Interviewer: What surface does the binder cover on this Rrf2 family transcriptional regulator from Rhodobacterales?

Designer: A largely hydrophobic, mostly helical face with charged residues around its edges. The minibinder lays two helices across it. The structures and outcomes are all computed, with each predicted complex judged at its interface.

Interviewer: The target is: MRLTEFTDYALRILIFAASKDGKNVTIEEAAAVYGISAPHLKKVVRTLTREGFLEAKRGRSGGFRLARPSETINLGSVIRATESDFALVECFRADNKCLITRSCRLPRIFDSAIEAMLEVFDRYSLSDIVVDGSDFPIP

The binder starts as: SEEEEAKEAEEKREEALEEMEKIMKKALDAVKEESGGGDGVAEKMIKQFFKFYLKMAFILNIIFAEAEARFRRR

Structure prediction before any mutation:
């Protein structure tokens, strides 16, 4: 799986759950809508549930729903949860190589830029990418 | 209208991408000022940061492309 596929699937799952207006949905339904394999979606749903974006229904079918209203789900928070390894790029960590180079301030510059980029996504909630929330189908 | 809503989503996407690019350029300028541009460690960090930037831009395009598609589907 490419690094961005997990976040893409996470966003699609959240959009799908938002479109169901709080009703439980199954992994099989989401897989059918987006043409994504169920095993990939199970891992995504597990992560989104652990991070508090979804509520998983226990059982064999693996049903789930949004844990909270879509307007309260910040897209920057979703990306931070699904791209956490990349936000903490190991080669930027101070204890990795800072003792070898006098450029120890470089990790701070990059950390600030990474945070600024994530803050662009902080301007948007899930409701901003699910148009008015009423619609499959729209209009 | 649906056409106007799709155009607005595209404009928001372009505005966000432009801001993302500005952040990237500002960071690269700061790194150049700090390192002078010849440091092999700095060069490795720049490459990893640029990959992160491209990833963020790609994700941004995905989320607005999905919103744009919703405006055009029934």
């Amino acid at each position: 799986m490419r690094l961005t596929e997990f976040t893409d699937y996470a966003l699609r799952i959240l959009i799908f759950a938002a479109s169901k207006d709080g009703k439980n949905v199954t992994i099989e339904e989401a897989a059918a809508v987006y043409g994504i394999s169920a095993p990939h979606l199970k891992k995504v749903v597990r992560t989104l549930t652990r991070e508090g974006f979804l509520e998983a229904k226990r059982g064999r079918s693996g049903g789930f729903r949004l844990a909270r209203p879509s307007e309260t789900i910040n897209l920057g928070s979703v990306i931070r949860a699904t791209e956490s390894d990349f936000a903490l790029v190991e080669c930027f960590r101070a204890d990795n190589k800072c003792l070898i180079t006098r450029s120890c301030r470089l990790p701070r510059i990059f950390d600030s830029a990474i945070e600024a980029m994530l803050e662009v996504f902080d301007r948007y909630s899930l409701s901003d990418i699910v148009v008015d929330g009423s619609d499959f189908p729209i209009p | 209208s649906e056409e106007e809503e799709a155009k607005e989503a595209e404009e928001k996407r372009e505005e966000a991408l432009e801001e993302m690019e500005k952040i990237m350029k500002k960071a690269l300028d700061a790194v150049k000022e700090e390192s002078g541009g010849g440091d092999g460690v700095a060069e490795k960090m720049i490459k990893q940061f640029f990959k992160f930037y491209l990833k963020m831009a790609f994700i941004l395009n995905i989320i607005f492309a999905e919103a744009e598609a919703r405006f055009r589907r029934r």

The first trial changes binder Ala67 to Tyr and Phe71 to Gly. What happens?

Designer: Ala67 touches target Ile129, while Phe71 has no regular partner. The variant scores about level with the start, which remains the baseline. Tyrosine only grazes target Asp128 and Val131.

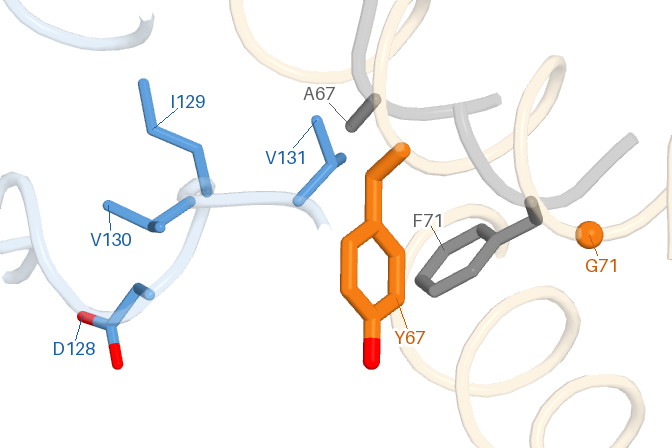
Ala67 to Tyr and Phe71 to Gly near target Asp128, Ile129 and Val131, with old side chains gray, new ones orange and target residues blue. Only one of the repeated predictions is pictured each time, with dashes for its possible hydrogen bonds; the text counts only contacts that most of the models share.

Interviewer: What about Phe49 to Met with Phe64 to Leu?

Designer: Phe49 rests on target Phe110, Ala113, Ile114 and Met117, and Phe64 on target Tyr124. This pair is predicted to bind worse. Methionine keeps only Phe110, leucine retains Tyr124, and binder Lys55 loses its salt bridge to target Glu83. Any of these shifts could matter.

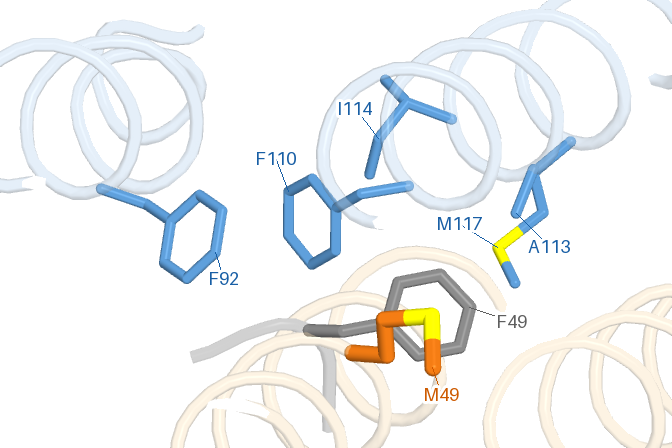
Phe49 to Met, with target Phe110, Ala113, Ile114 and Met117.

Interviewer: Ala30 to Trp and Met45 to Asn?

Designer: Ala30 meets target Ile109, and Met45 lies against target Phe92, Leu106, Pro107 and Phe110. The result scores far below the baseline, with no reliable placement of the binder. Tryptophan may be too bulky, or asparagine too polar for that greasy patch.

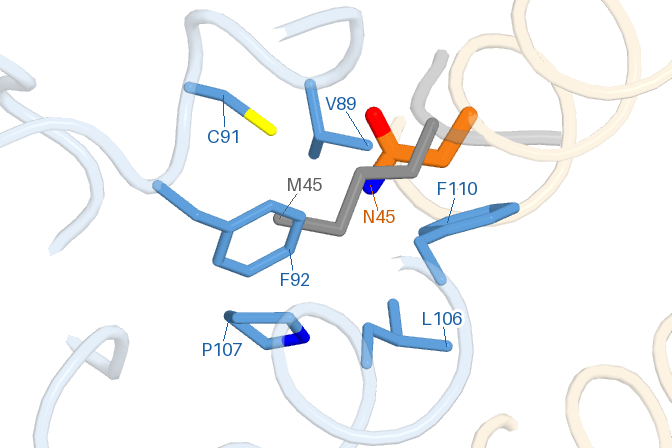
Met45 to Asn, with target Phe92, Leu106, Pro107 and Phe110.

Interviewer: Ile62 to Phe and Glu66 to Gln?

Designer: Ile62 touches target Asp8, and Glu66 pairs with target Arg12. This design is expected to be a stronger binder and becomes the baseline. The ring reaches target Leu11, Arg12 and Ile15, and glutamine meets target Ile15 and Ile129. Broader packing plausibly outweighs the lost salt bridge.

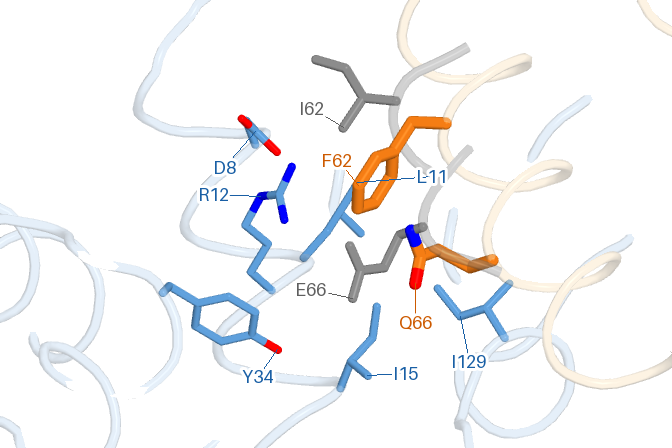
Ile62 to Phe and Glu66 to Gln, with target Leu11, Arg12, Ile15 and Ile129.

Interviewer: Ala16 to Ile, Lys55 to Thr, Phe62 to Ile and Arg70 to Phe?

Designer: Ala16 skims target Val120 and Tyr124, Lys55 pairs with target Glu83, Phe62 covers its new patch, and Arg70 hydrogen-bonds to the target backbone at Ser127, Asp128 and Val130. The combination scores far below the baseline. Ile16 packs more closely, but the salt bridge, ring contacts and hydrogen bonds vanish, probably a shared cost.

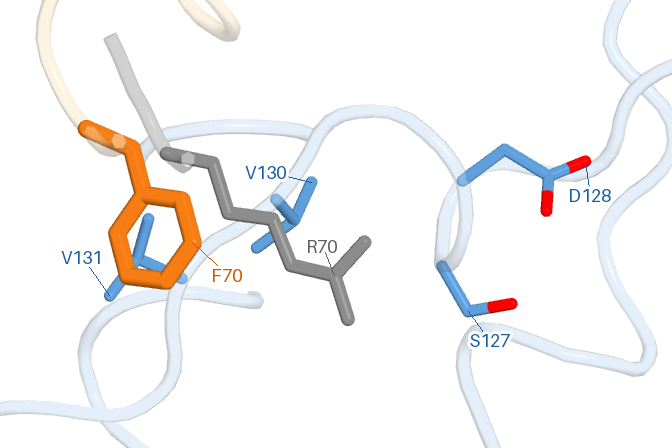
Arg70 to Phe, with target Ser127, Asp128, Val130 and Val131.

Interviewer: How do Glu19 to Pro and Leu60 to Ala fare?

Designer: Glu19 touches target Val120 and forms a salt bridge with target Arg123, while Leu60 meets target Phe121. A weaker binder is expected. Alanine still reaches Phe121, but proline gives up the charge pair and may disturb the first helix.

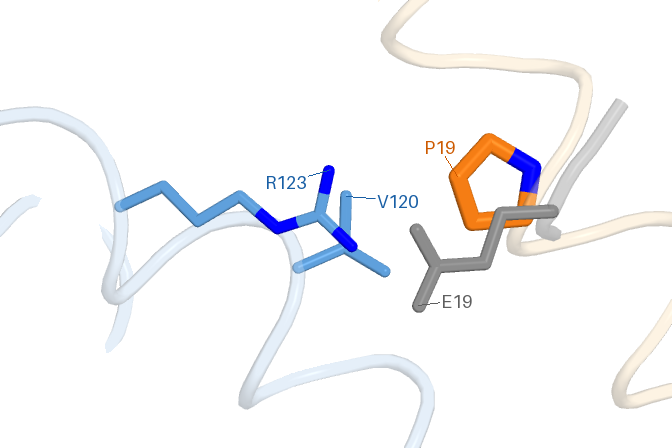
Glu19 to Pro, with target Val120 and Arg123.

Interviewer: Glu19 to Ala, Ile46 to Tyr, Leu54 to Glu and Phe58 to Trp?

Designer: Glu19 has those same partners, Ile46 brushes target Phe110, Leu54 touches target Met1, and Phe58 has no steady contact in this baseline. The set is predicted to bind worse. Tryptophan gains target Thr4 and Asp8, but the Met1 contact goes. So does the Arg123 bridge again, which suggests it matters.

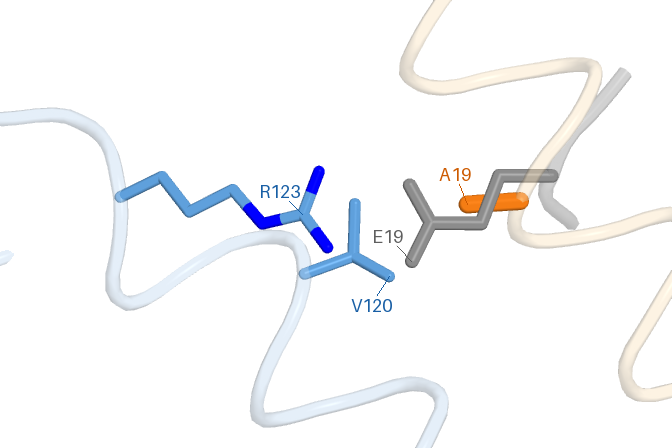
Glu19 to Ala, with target Val120 and Arg123.

Interviewer: Glu33 to Arg and Phe49 to Leu?

Designer: Glu33 makes no lasting contact, and Phe49 sits on target Phe110, Ala113, Ile114 and Met117. The pair scores above the baseline and replaces it. Leucine keeps only Phe110 and Ile114, and arginine finds no partner, so the contacts don't explain the gain.

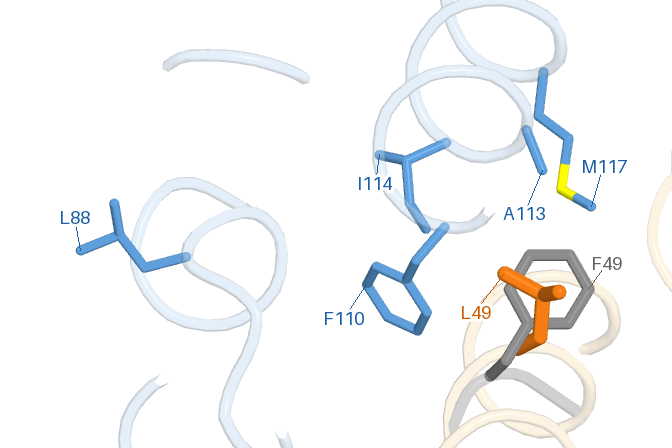
Phe49 to Leu, with target Phe110, Ala113, Ile114 and Met117.

Interviewer: Leu54 to Met, Lys55 to His, Ile59 to Met and Arg70 to Pro?

Designer: Leu54 touches target Met1, Lys55 pairs with target Glu83, Ile59 contacts target Thr7, Ile79 and Phe121, and Arg70 bonds to the target backbone. Predicted binding is worse. Met59 trades Ile79 for Thr4, Met54 and Pro70 lose contact, and histidine drops the salt bridge. The missing polar anchors are likely contributors.

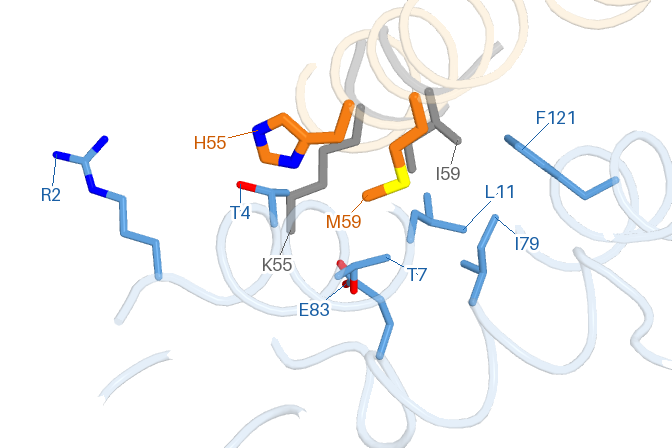
Ile59 to Met and Lys55 to His, with target Thr4, Thr7, Ile79, Glu83 and Phe121.

Interviewer: Met20 to Gln, Lys44 to Leu, Phe58 to Leu and Leu60 to Phe?

Designer: Met20 lies on target Met117, Val120 and Phe121, and Lys44 pairs with target Asp95. Phe58 now touches target Leu3, and Leu60 target Phe121. These score below the baseline. Phe60 adds contacts, but Leu44 loses its partner. Glutamine bonds to the backbone of Met117, yet may be too polar for those surroundings.

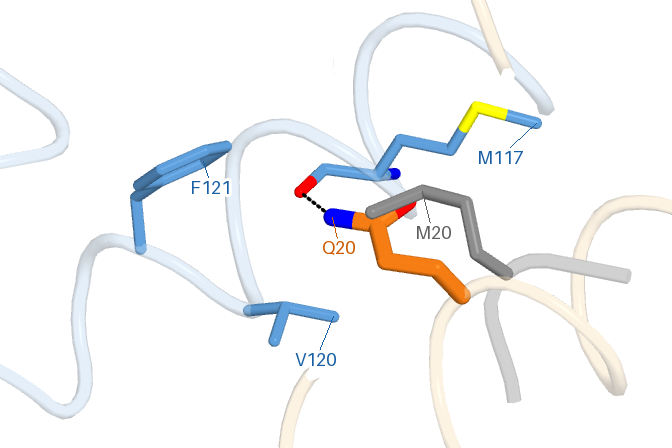
Met20 to Gln, with target Met117, Val120 and Phe121.

Interviewer: Val31 to Ile, Phe50 to Tyr, Lys51 to Leu and Ile63 to Thr?

Designer: Val31 meets target Leu106, Phe50 has no regular partner, Lys51 grazes target Met1, and Ile63 nestles among target Leu75, Phe121 and Ile129. The variant is expected to be a weaker binder. Ile31 adds target Ile109, but threonine keeps only Ile129, perhaps leaving a hydrophobic pocket underfilled.

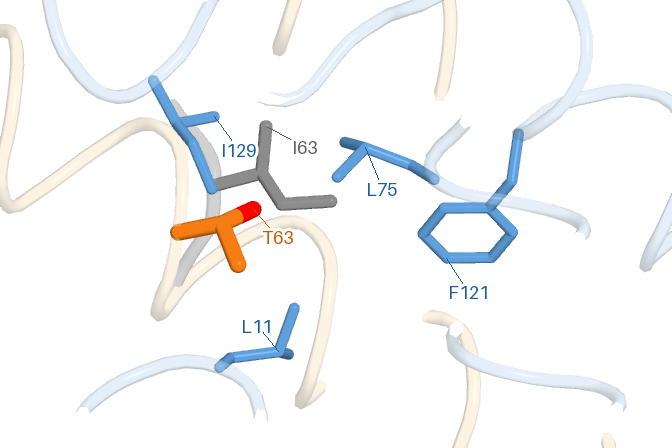
Ile63 to Thr, with target Leu75, Phe121 and Ile129.

Interviewer: Phe50 to Leu and Phe58 to Arg?

Designer: Of the two, only Phe58 touches the target, at Leu3. Predicted binding is essentially unchanged, so the baseline stays. Leucine makes no steady contact and arginine just brushes target Thr4, suggesting both positions are peripheral.

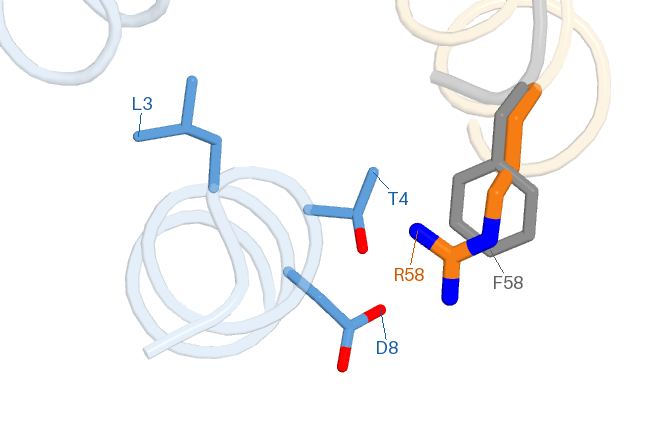
Phe58 to Arg, with target Leu3, Thr4 and Asp8.

Interviewer: Ile23 to Phe and Tyr53 to Leu?

Designer: Ile23 fits against target Ala113, Ala116 and Met117, and Tyr53 also touches Met117. This design is predicted to bind far worse, and its position on the target is uncertain. A ring at 23 may crowd the target helix, though the substitution at 53 could contribute.

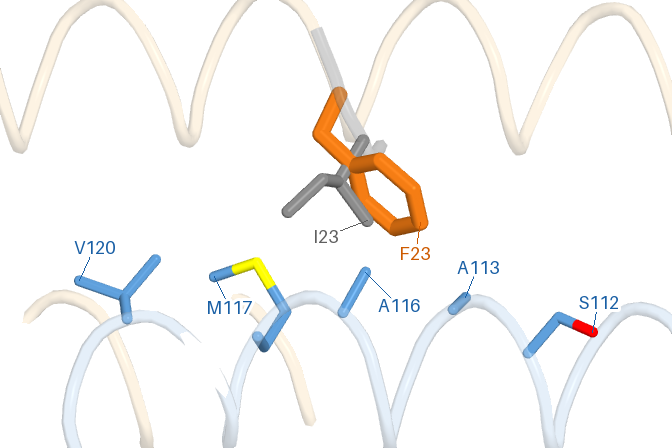
Ile23 to Phe, with target Ala113, Ala116 and Met117.

Interviewer: Ala16 to Leu, Glu34 to Trp, Lys55 to Val and Arg70 to Phe?

Designer: Ala16 skims target Val120 and Tyr124. Glu34 pairs with target Arg105, Lys55 with target Glu83, and Arg70 with the target backbone. Together they score far below the baseline. Leucine and tryptophan pack against the target, but apparently cannot make up for the lost salt bridges and hydrogen bonds.

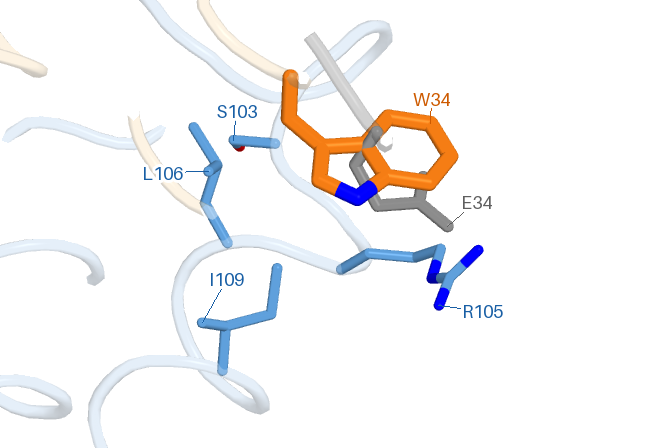
Glu34 to Trp, with target Arg105, Leu106 and Ile109.

Interviewer: Met20 to Leu, Met24 to Leu, Tyr53 to His and Ala67 to Met?

Designer: The first three all touch target Met117, while Ala67 barely reaches target Asp128. The design is predicted to bind better and is carried forward. All three replacements keep Met117, and Met67 spreads across target Tyr124, Asp128 and Ile129. That flexible chain may fit where tyrosine only grazed, though no substitution is isolated.

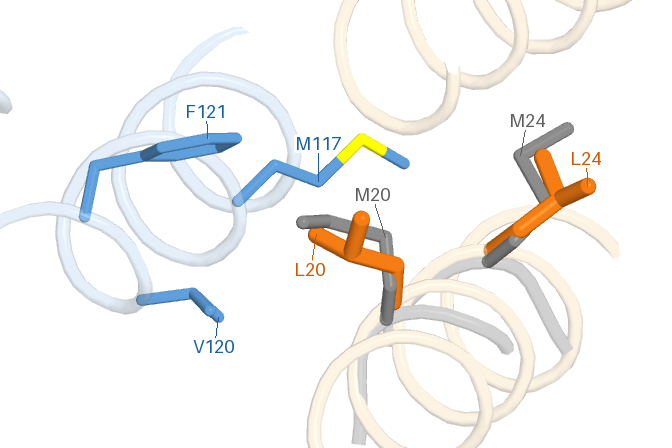
Met20 to Leu and Met24 to Leu, with target Met117, Val120 and Phe121.

Interviewer: Lys44 to Arg and Leu54 to Gln?

Designer: Here Lys44 rests on target Phe92, and Leu54 on target Leu3. The pair scores about even with the baseline, which stands. Arginine bonds to target Asp95 and the backbone of Cys91, while glutamine loses contact, so the effects may cancel.

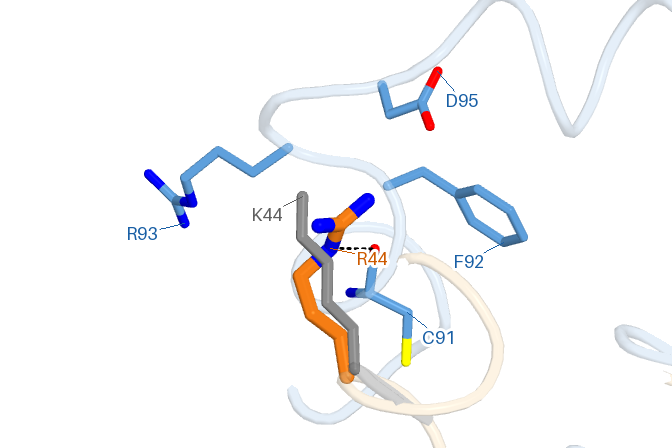
Lys44 to Arg, with target Cys91, Phe92 and Asp95.

Interviewer: Which design is best overall?

Designer: The one carrying Leu20, Leu24, Arg33, Leu49, His53, Phe62, Gln66 and Met67. It scores far above the start, with a confidently predicted interface: SEEEEAKEAEEKREEALEELEKILKKALDAVKRESGGGDGVAEKMIKQLFKFHLKMAFILNFIFAQMEARFRRR

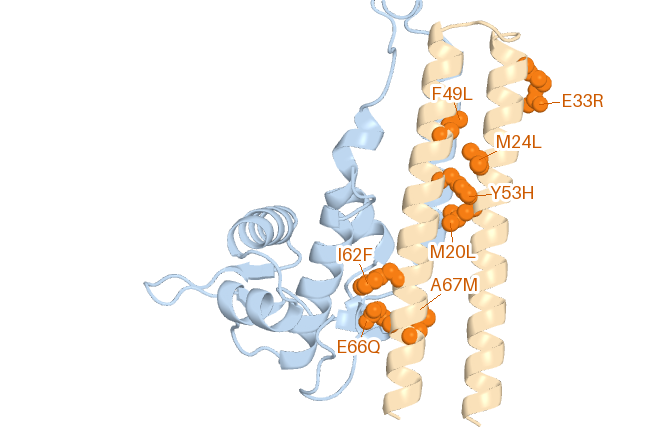
The final complex, with the target pale blue, the binder pale orange and side chains that differ from the start as orange spheres.

Interviewer: What does this target want from a binder?

Designer: The predictions favor a hydrophobic core: binder Leu20, Ile23, Leu24 and Phe52 around target Met117, Met45 and Leu49 on target Phe110, and Met56, Ile59 and Ile63 around target Phe121. They also favor a ring at binder 62 with Gln66, and Met67 alongside.

At the edges, they favor binder Glu19, Glu34 and Lys55 paired with target Arg123, Arg105 and Glu83, plus binder Arg70 bonding to the target backbone. Since the substitutions come in groups, individual roles are inferred. The predictions argue against removing those polar anchors, adding bulk at binder 23 or 30, or placing polar side chains at binder 20, 45 or 63.